# Substitutions in a minibinder against TerB

The target is the tellurite resistance protein TerB from Stackebrandtia endophytica.

Target sequence: MLKGEADKAAELARSIEDAPWTESGALLTAVCGILAEERFEADESPAAIRVFVDEMLQNYADADPPLKPLMCEVAARVALGELQLLKGLDLNDLAIHQMAFMNKIVQDAELSPGEIDELLDDAMTLVEEL

Starting binder: SFVKLLLELSTSPSVEDQIEVLNALIDILEKAKEKVEEGEERESRIPKRMAKILRNVLKNYEQKEGFKDDEEIKELIDELYDLIEEILNN

Predicted starting complex, target first:
């Protein structure tokens, strides 16, 4: 069981990457949607998103490939329901930014391993069973 | 699936496909409402997460050009908002 913050985020990402691509893309989007709804419940304004994106870019300044500011914003907006933004994107590039978005929230909220398991179970239900 | 229906609603250019998706979402939310009314706390978590995600998608969907002129879509969206409120207020 992963107990460290970096280990928690890495295990979540690996669980998503192991699913088939069409399922993994939908699963990642569902995970981000659940996280974003809670994270931005009090303030989902463009200004609040911009602050979060700036924090993402600082937190992952050493990422390889580097995070793209516009794609960080797209990841947040997709998670908050602007699914039309998915049209025409490089889906692999989007997934990278969605994983960073997810990791940032998981780390900030200090989700426990049990909370991460619950999140994944709920996201899989939204993708598979309904 | 729920997520795929949300994607189809948001990206499909066909009004007829959008209406089909909205009807499918209504069926899903009616079943979700029944689970919340049955009272198990674990069983209410997923319906409430679903309702919140759908609410976000519908707010964005309503901003799209042209869809507000279709009376059937307006009625289906109104019904979905009623179901969302019922789920979240239980």
């Amino acid at each position: 069981m992963l107990k460290g913050e970096a280990d928690k985020a890495a295990e979540l990402a690996r669980s998503i990457e192991d699913a088939p691509w069409t399922e993994s893309g939908a699963l990642l989007t569902a995970v981000c949607g659940i996280l974003a709804e809670e994270r931005f419940e009090a303030d989902e304004s463009p200004a609040a998103i911009r602050v979060f994106v700036d924090e993402m870019l600082q937190n992952y300044a050493d990422a390889d490939p580097p995070l793209k500011p516009l794609m960080c914003e797209v990841a947040a907006r997709v998670a908050l329901g602007e699914l039309q933004l998915l049209k025409g994107l490089d889906l692999n590039d989007l997934a990278i930014h969605q994983m960073a978005f997810m990791n940032k929230i998981v780390q900030d909220a200090e989700l426990s391993p049990g909370e991460i398991d619950e999140l994944l179970d709920d996201a899989m239900t939204l993708v598979e069973e309904l | 699936s729920f997520v795929k229906l949300l994607l189809e609603l948001s990206t499909s250019p066909s009004v007829e496909d959008q209406i089909e998706v909205l009807n499918a979402l209504i069926d899903i939310l009616e079943k979700a409402k029944e689970k919340v009314e049955e009272g198990e706390e674990r069983e209410s978590r997923i319906p409430k997460r679903m309702a919140k995600i759908l609410r976000n998608v519908l707010k964005n969907y309503e901003q799209k050009e042209g869809f507000k002129d279709d009376e059937e879509i307006k009625e289906l969206i109104d019904e979905l908002y009623d179901l969302i409120e019922e789920i979240l207020n239980n």

Every structure and every change in binding described here is predicted, not measured.

1. Suppose the starting binder, our first reference, carries Leu7Ile+Met50Ala. Leu7 only grazes target Leu83 and Leu86, while Met50 packs against target Leu126 and Leu130. Does it become a poorer binder? Prediction: no, a better one. Ile7 settles against Leu86, and Ala50 keeps only a light touch on its leucines. Branching at 7 may improve the fit, or a smaller residue at 50 may relieve crowding. Both substitutions enter the reference.

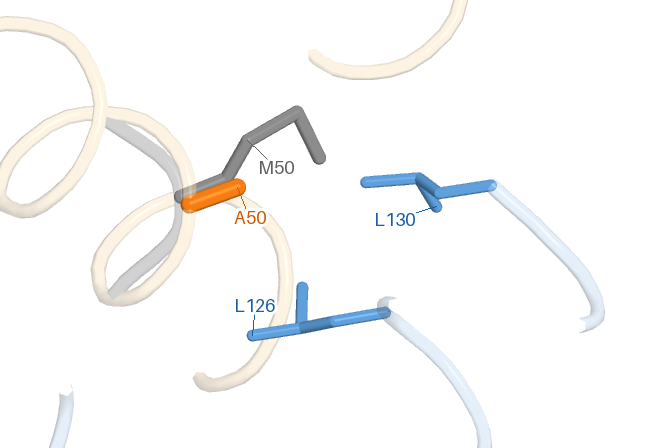
Met50Ala beside target Leu126 and Leu130, with the old side chain gray, the new one orange and target residues blue. Dashes in these pictures mark polar contacts in a single prediction; a bond that most other predictions lack is treated as absent in the text.

2. Ile53 rests on target Gly33 and Ile34, and Asn56 brushes target Glu37, Glu44, Leu80 and Gly81. How would you describe the impact of Ile53Phe+Asn56Lys on binding? Prediction: negligible, most likely. Lys56 forms salt bridges with both glutamates and packs against Leu80, but Phe53 lets go of Ile34. Gains and losses elsewhere may also cancel, and the reference stays.

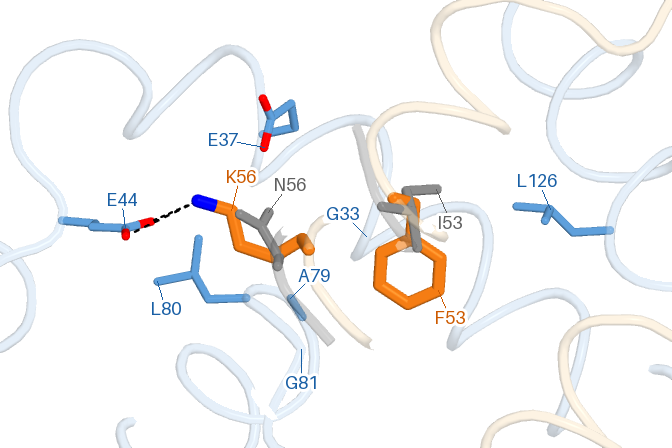
Ile53Phe and Asn56Lys near target Gly33, Glu37, Glu44 and Leu80.

3. Phe2 lies against target Leu126 and Leu130, Val3 against target Ala26, Leu126 and Val127. Leu6 skims target Leu83, and Arg45 pairs with target Glu118 and Asp122. What happens to affinity with Phe2Val+Val3Leu+Leu6Lys+Arg45Gln? Prediction: it falls sharply. No reliable bound arrangement emerges, so there are no new contacts to read. Giving up both an aromatic anchor and a positive charge is a plausible cause.

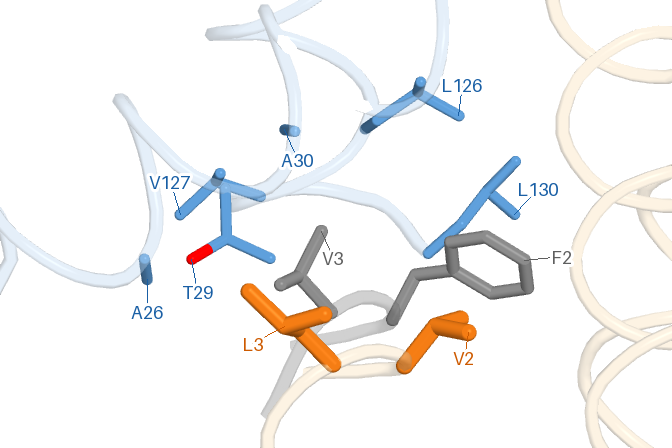
Val3Leu and Phe2Val near target Ala26, Leu126, Val127 and Leu130.

4. Lys52 leans on target Glu37. Asn60 sits on target Gly81 and Glu82 and hydrogen-bonds to the target backbone at Leu80. Before I order Lys52Ala+Asn60His, does it hurt binding? Prediction: no, it's essentially neutral. Both new residues keep the packing, though the hydrogen bond goes. Binder Arg55 picks up a salt bridge with Glu37, perhaps compensating. Neither substitution is kept.

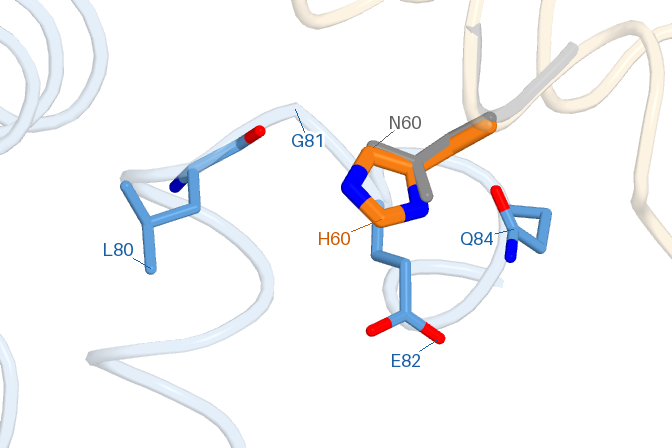
Asn60His beside target Leu80, Gly81 and Glu82.

5. Is Ile28Leu+Val57Asp harmful or helpful, given that Ile28 touches target Leu130 and Val57 covers target Gly81 and Leu83? Prediction: very harmful. Leu28 still reaches Leu130, but Asp57 hardly meets its partners. Aspartate is the likelier culprit, since a charge is costly to take out of water and place against a nonpolar surface.

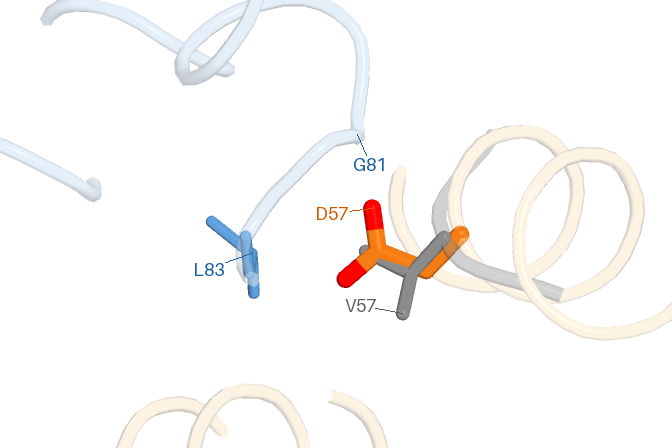
Val57Asp next to target Gly81 and Leu83.

6. Leu6 is in glancing contact with target Leu83. Arg49 lies along target Ile34 and forms salt bridges with target Glu38 and Asp122. Where does Leu6Glu+Arg49Glu stand in binding? Prediction: far behind the reference. Glu6 remains peripheral, while Glu49 loses the bridges and most of the packing, and binder Ile53 slips off target Gly33. Reversing a charge that faces acidic residues probably does much of the damage.

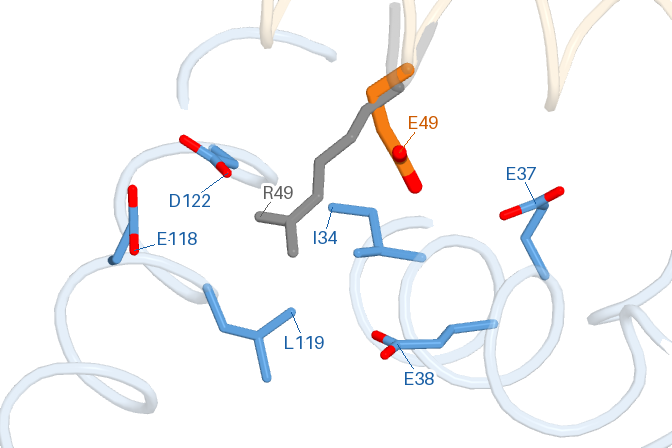
Arg49Glu among target Ile34, Glu38 and Asp122.

7. Suppose we make Val21Ala+Lys52Ala+Ile53Phe+Asn60His. Val21 has no lasting target contact, and the others meet target Glu37, Gly33 and Ile34, and Leu80 through Glu82, respectively. Is this a poorer binder? Prediction: no, about as good as before. Phe53 again loses Ile34, but His60 keeps the backbone hydrogen bond this time, and binder Arg55 and Asn56 engage Glu37. These positions seem accommodating, and the reference is unchanged.

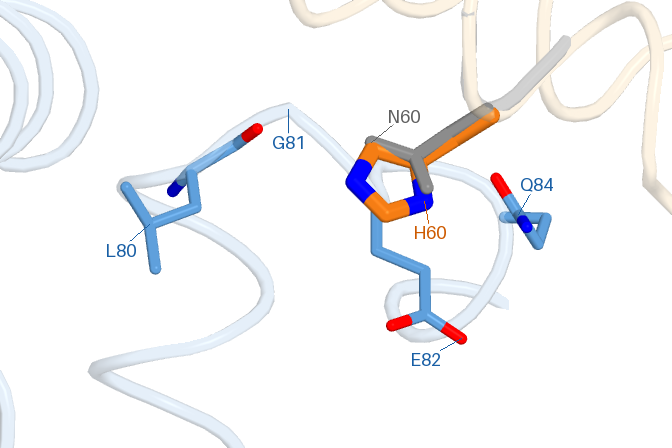
Asn60His with target Leu80, Gly81, Glu82 and Gln84.

8. Phe2 contacts target Leu126 and Leu130, Ser10 target Leu83, Lys52 target Glu37, and Asn60 target Leu80 through Glu82. What is the impact of Phe2Tyr+Ser10Gln+Lys52Met+Asn60Trp on binding? Prediction: negative, most likely. Tyr2 and Gln10 gain hydrogen bonds to the target backbone, while Trp60 loses its own and binder Ile53 leaves target Ile34. Added bulk may disturb the fit, but the contacts single out no cause.

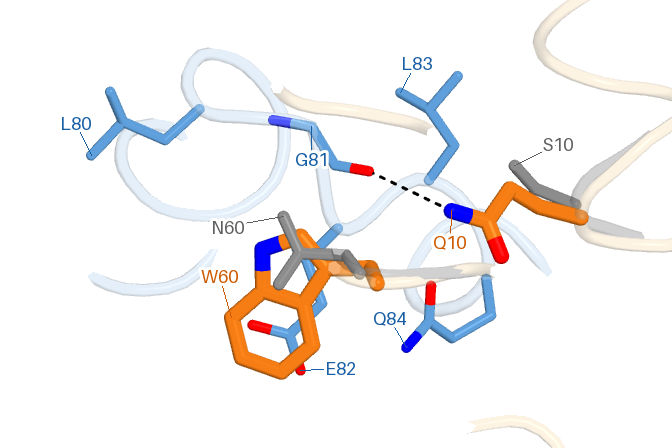
Asn60Trp and Ser10Gln around target Leu80 through Gln84.

9. Lys4 touches target Ala26, and Asn60 holds target Leu80 through Glu82. How does affinity change with Lys4Arg+Asn60Thr? Prediction: it holds steady. Arg4 merely skims the target, and Thr60 retains only Glu82. The lost contacts, including the hydrogen bond to Leu80, apparently contribute little. The reference stands.

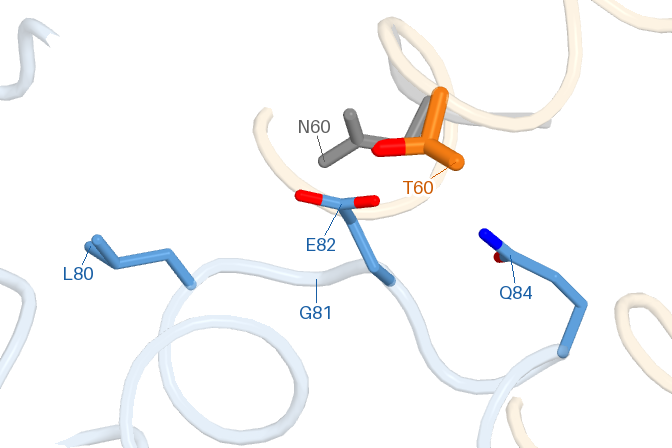
Asn60Thr near target Leu80, Gly81 and Glu82.

10. Ser1 hydrogen-bonds to the backbone of target Val127. Phe2 and Val3 share target Leu126, with Val3 also on target Ala26 and Val127, and Leu6 grazes target Leu83. Before Ser1Arg+Phe2Tyr+Val3Leu+Leu6Ile goes on the order sheet, does it hurt binding? Prediction: yes, binding suffers. Tyr2 keeps its packing and Ile6 gains some, but Leu3 trades Ala26 and Leu126 for target Ala30 and loses its backbone hydrogen bond. The longer side chain may fit this spot poorly.

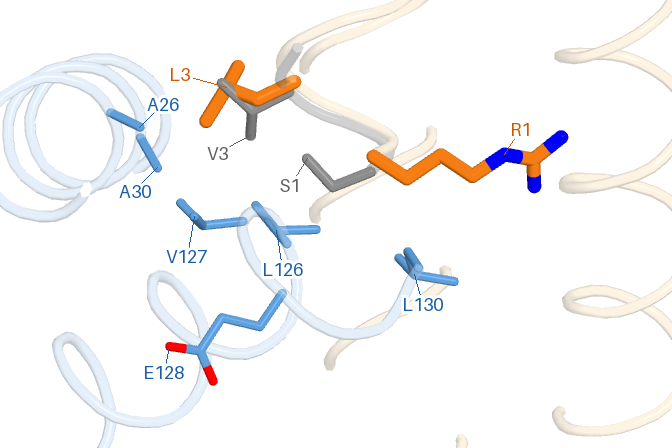
Val3Leu and Ser1Arg near target Ala26, Ala30, Leu126 and Val127.

11. Ser10 and Val57 both meet target Leu83, and Val57 also covers target Gly81. Is Ser10Glu+Val57Ile harmful or helpful to the complex? Prediction: harmful. Both new residues keep the same partners, so the contacts leave this unexplained. Space may be tight around Leu83, or the acidic target may disfavor another negative charge.

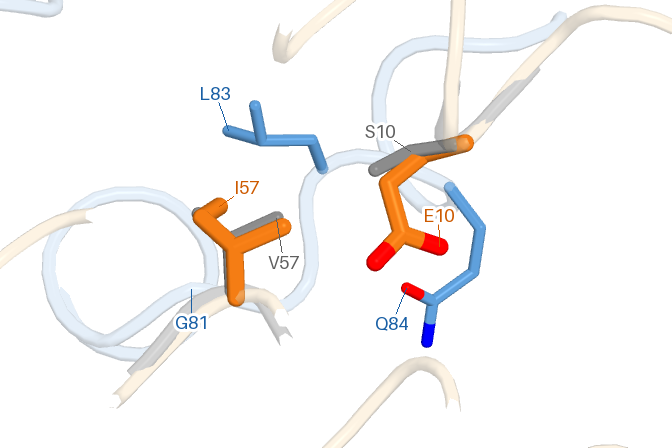
Val57Ile and Ser10Glu beside target Gly81, Leu83 and Gln84.

12. Phe2 packs against target Leu126 and Leu130, whereas Arg55 scarcely reaches target Glu37. Where does Phe2Glu+Arg55Leu rank as a binder? Prediction: well behind the reference. Glu2 loses Leu126, Leu55 makes no regular contact, and binder Ile53 comes away from target Gly33 and Ile34. A carboxylate is presumably a poor replacement for a ring that shields leucines from water.

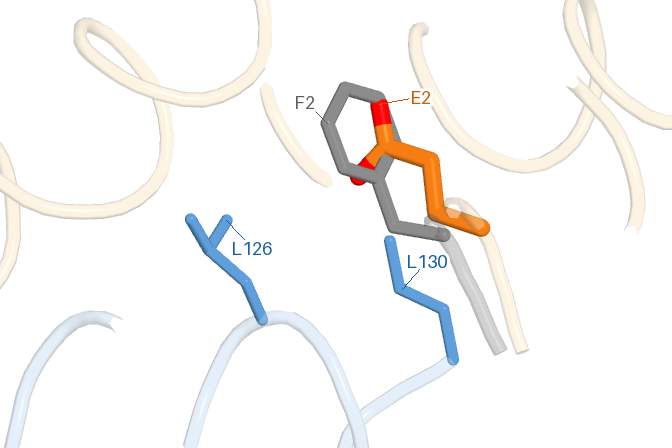
Phe2Glu against target Leu126 and Leu130.

13. Suppose Phe2Trp+Arg42His+Arg45Ile+Arg49Glu is present. Phe2 covers target Leu126 and Leu130, Arg42 has no steady partner, and Arg45 and Arg49 between them bridge to target Glu38, Glu118 and Asp122. Is the binder poorer? Prediction: yes, much poorer. It has no trustworthy placement on the target. Stripping positive charge from opposite the acidic patch is a likely reason, though the larger ring may contribute.

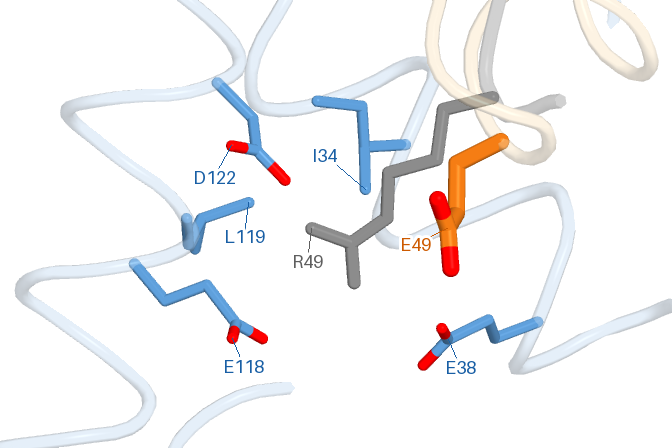
Arg49Glu near target Glu38, Glu118 and Asp122, with the variant overlaid on the reference pose.

14. Ile53 meets target Gly33 and Ile34, and Asn60 meets target Leu80 through Glu82. How would you describe the effect of Ile53Phe+Asn60His alone on binding? Prediction: negligible, most likely. Phe53 keeps Gly33, and His60 keeps Gly81 and Glu82. As in design 7, the rings seem tolerated without adding anything, so the reference remains.

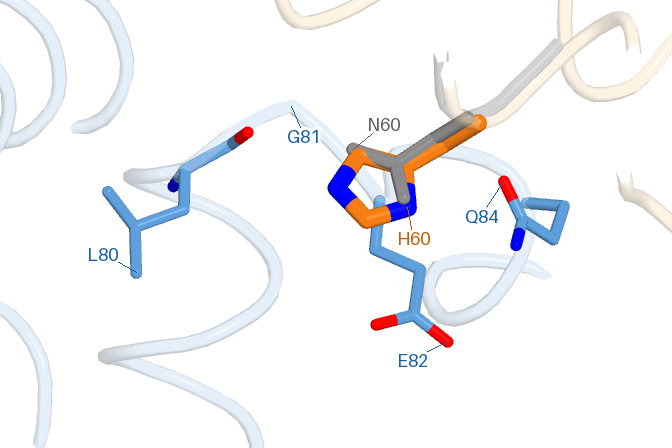
Asn60His alongside target Leu80, Gly81 and Glu82.

15. Lys4 rests on target Ala26, and Ile46 on target Asp122 and Thr125. What does Lys4Pro+Ile46Asp do to affinity? Prediction: it falls. Pro4 shifts to target Val127, Asp46 sits close to Asp122, and binder Ile53 loses its packing. Repulsion between the aspartates is a reasonable explanation, although proline could also disturb the first helix.

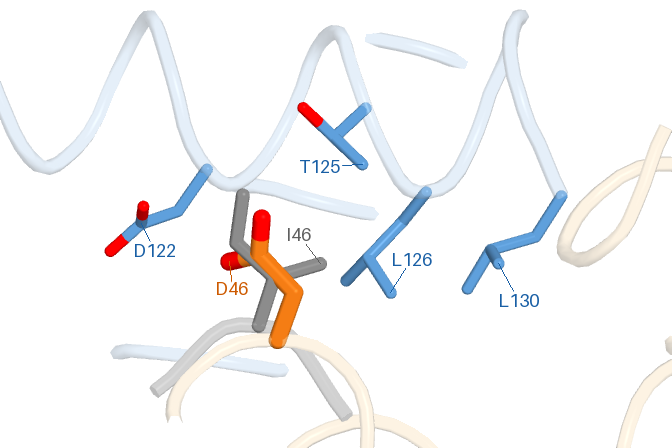
Ile46Asp beside target Asp122 and Thr125.

16. Ile7 touches target Leu86, and Arg42 has no regular partner. Arg45 bridges to target Glu118 and Asp122, Arg49 to target Glu38 and Asp122. Before I order Ile7Val+Arg42Tyr+Arg45Lys+Arg49Gln, will it hurt binding? Prediction: yes, it does. Val7 keeps Leu86 and Lys45 keeps its bridges, but Gln49 holds only Asp122, through packing and a hydrogen bond, and binder Ile53 loses its contacts. As with glutamate earlier, this suggests that position 49 needs arginine's charge and reach.

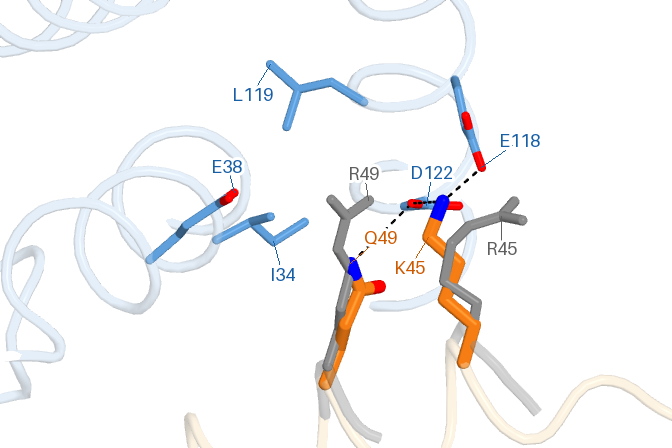
Arg49Gln and Arg45Lys facing target Glu38, Glu118 and Asp122.

17. Lys31 and Pro47 make no lasting target contact. Ile46 lies on target Asp122 and Thr125, and Asn60 on target Leu80 through Glu82. Is Lys31Tyr+Ile46Pro+Pro47Met+Asn60His harmful or helpful? Prediction: helpful. Tyr31 and Met47 both reach target Leu130, Pro46 preserves the old packing, and binder Ala50 closes on target Leu126. His60 appeared in neutral designs before, so fuller burial of these leucines is the likelier source of the gain. All four substitutions join the reference.

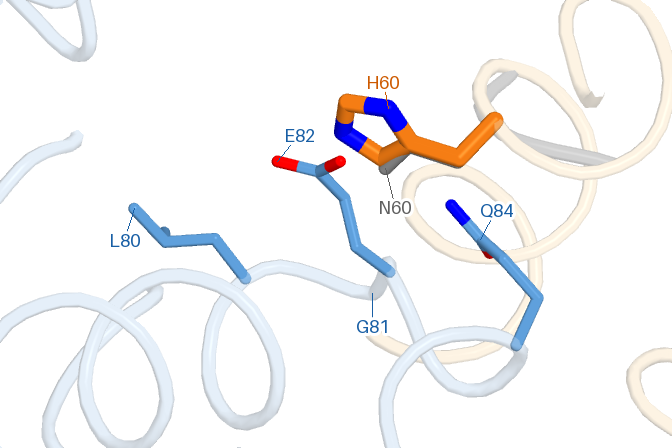
Asn60His close to target Gly81, Glu82 and Gln84.

18. Ile28 contacts target Leu130, Pro46 target Asp122 and Thr125, and Val57 target Gly81 and Leu83, while Asn56 brushes target Glu37, Leu80 and Gly81. Where does Ile28Phe+Pro46Glu+Asn56Tyr+Val57Glu stand in binding? Prediction: far behind the reference. The binder is modelled in a different pose, with Phe28 off the target, Glu46 at target Thr22 and Ser24, and Tyr56 and Glu57 around target Tyr60. Acids at 46 and 57 probably spoil the original site, echoing designs 5 and 15.

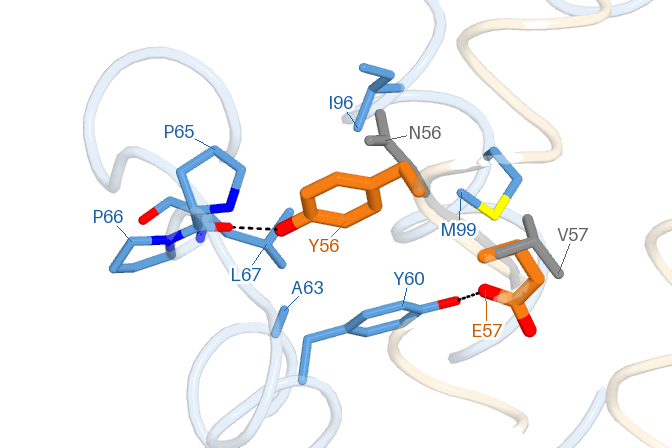
An overlay showing Asn56Tyr and Val57Glu near target Tyr60, Pro65, Leu67 and Met99.

The best overall is design 17, which carries Leu7Ile+Lys31Tyr+Ile46Pro+Pro47Met+Met50Ala+Asn60His. It is predicted to bind better than the starting binder, and its interface is modelled with confidence.

Final binder: SFVKLLIELSTSPSVEDQIEVLNALIDILEYAKEKVEEGEERESRPMKRAAKILRNVLKHYEQKEGFKDDEEIKELIDELYDLIEEILNN

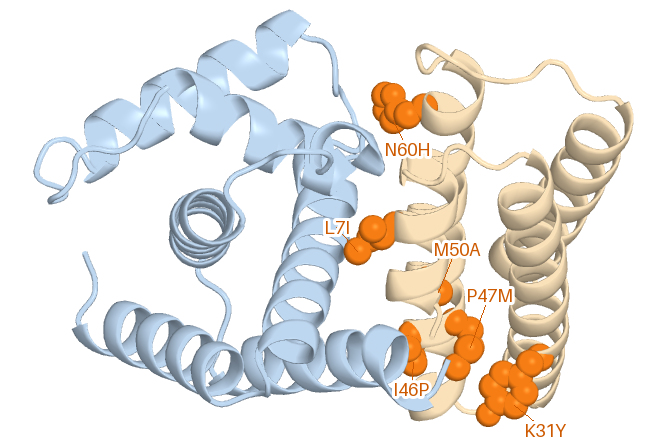
The final complex, with the target pale blue, the binder pale orange and side chains that differ from the start as orange spheres.

So what does TerB want? The predictions favor nonpolar cover for target Leu126, Val127 and Leu130, supplied by binder Phe2, Val3, Ile28, Tyr31, Met47 and a small Ala50. They also favor compact, uncharged residues around target Gly81, Leu83 and Leu86: binder Ile7, Ser10 and Val57. Opposite target Glu38, Glu118 and Asp122, they favor positive charge at binder 45 and 49, especially Arg49, with a neutral residue such as proline at 46.

Binder positions 52 and 60 look more flexible, and 53 accepts isoleucine or phenylalanine against target Gly33. The clearest thing to avoid is an acid at binder 2, 46, 49 or 57, and every design that replaces Phe2, Ser10, Arg49 or Val57 is predicted to bind worse. Because the substitutions always come in groups, these preferences are inferences from recurring patterns.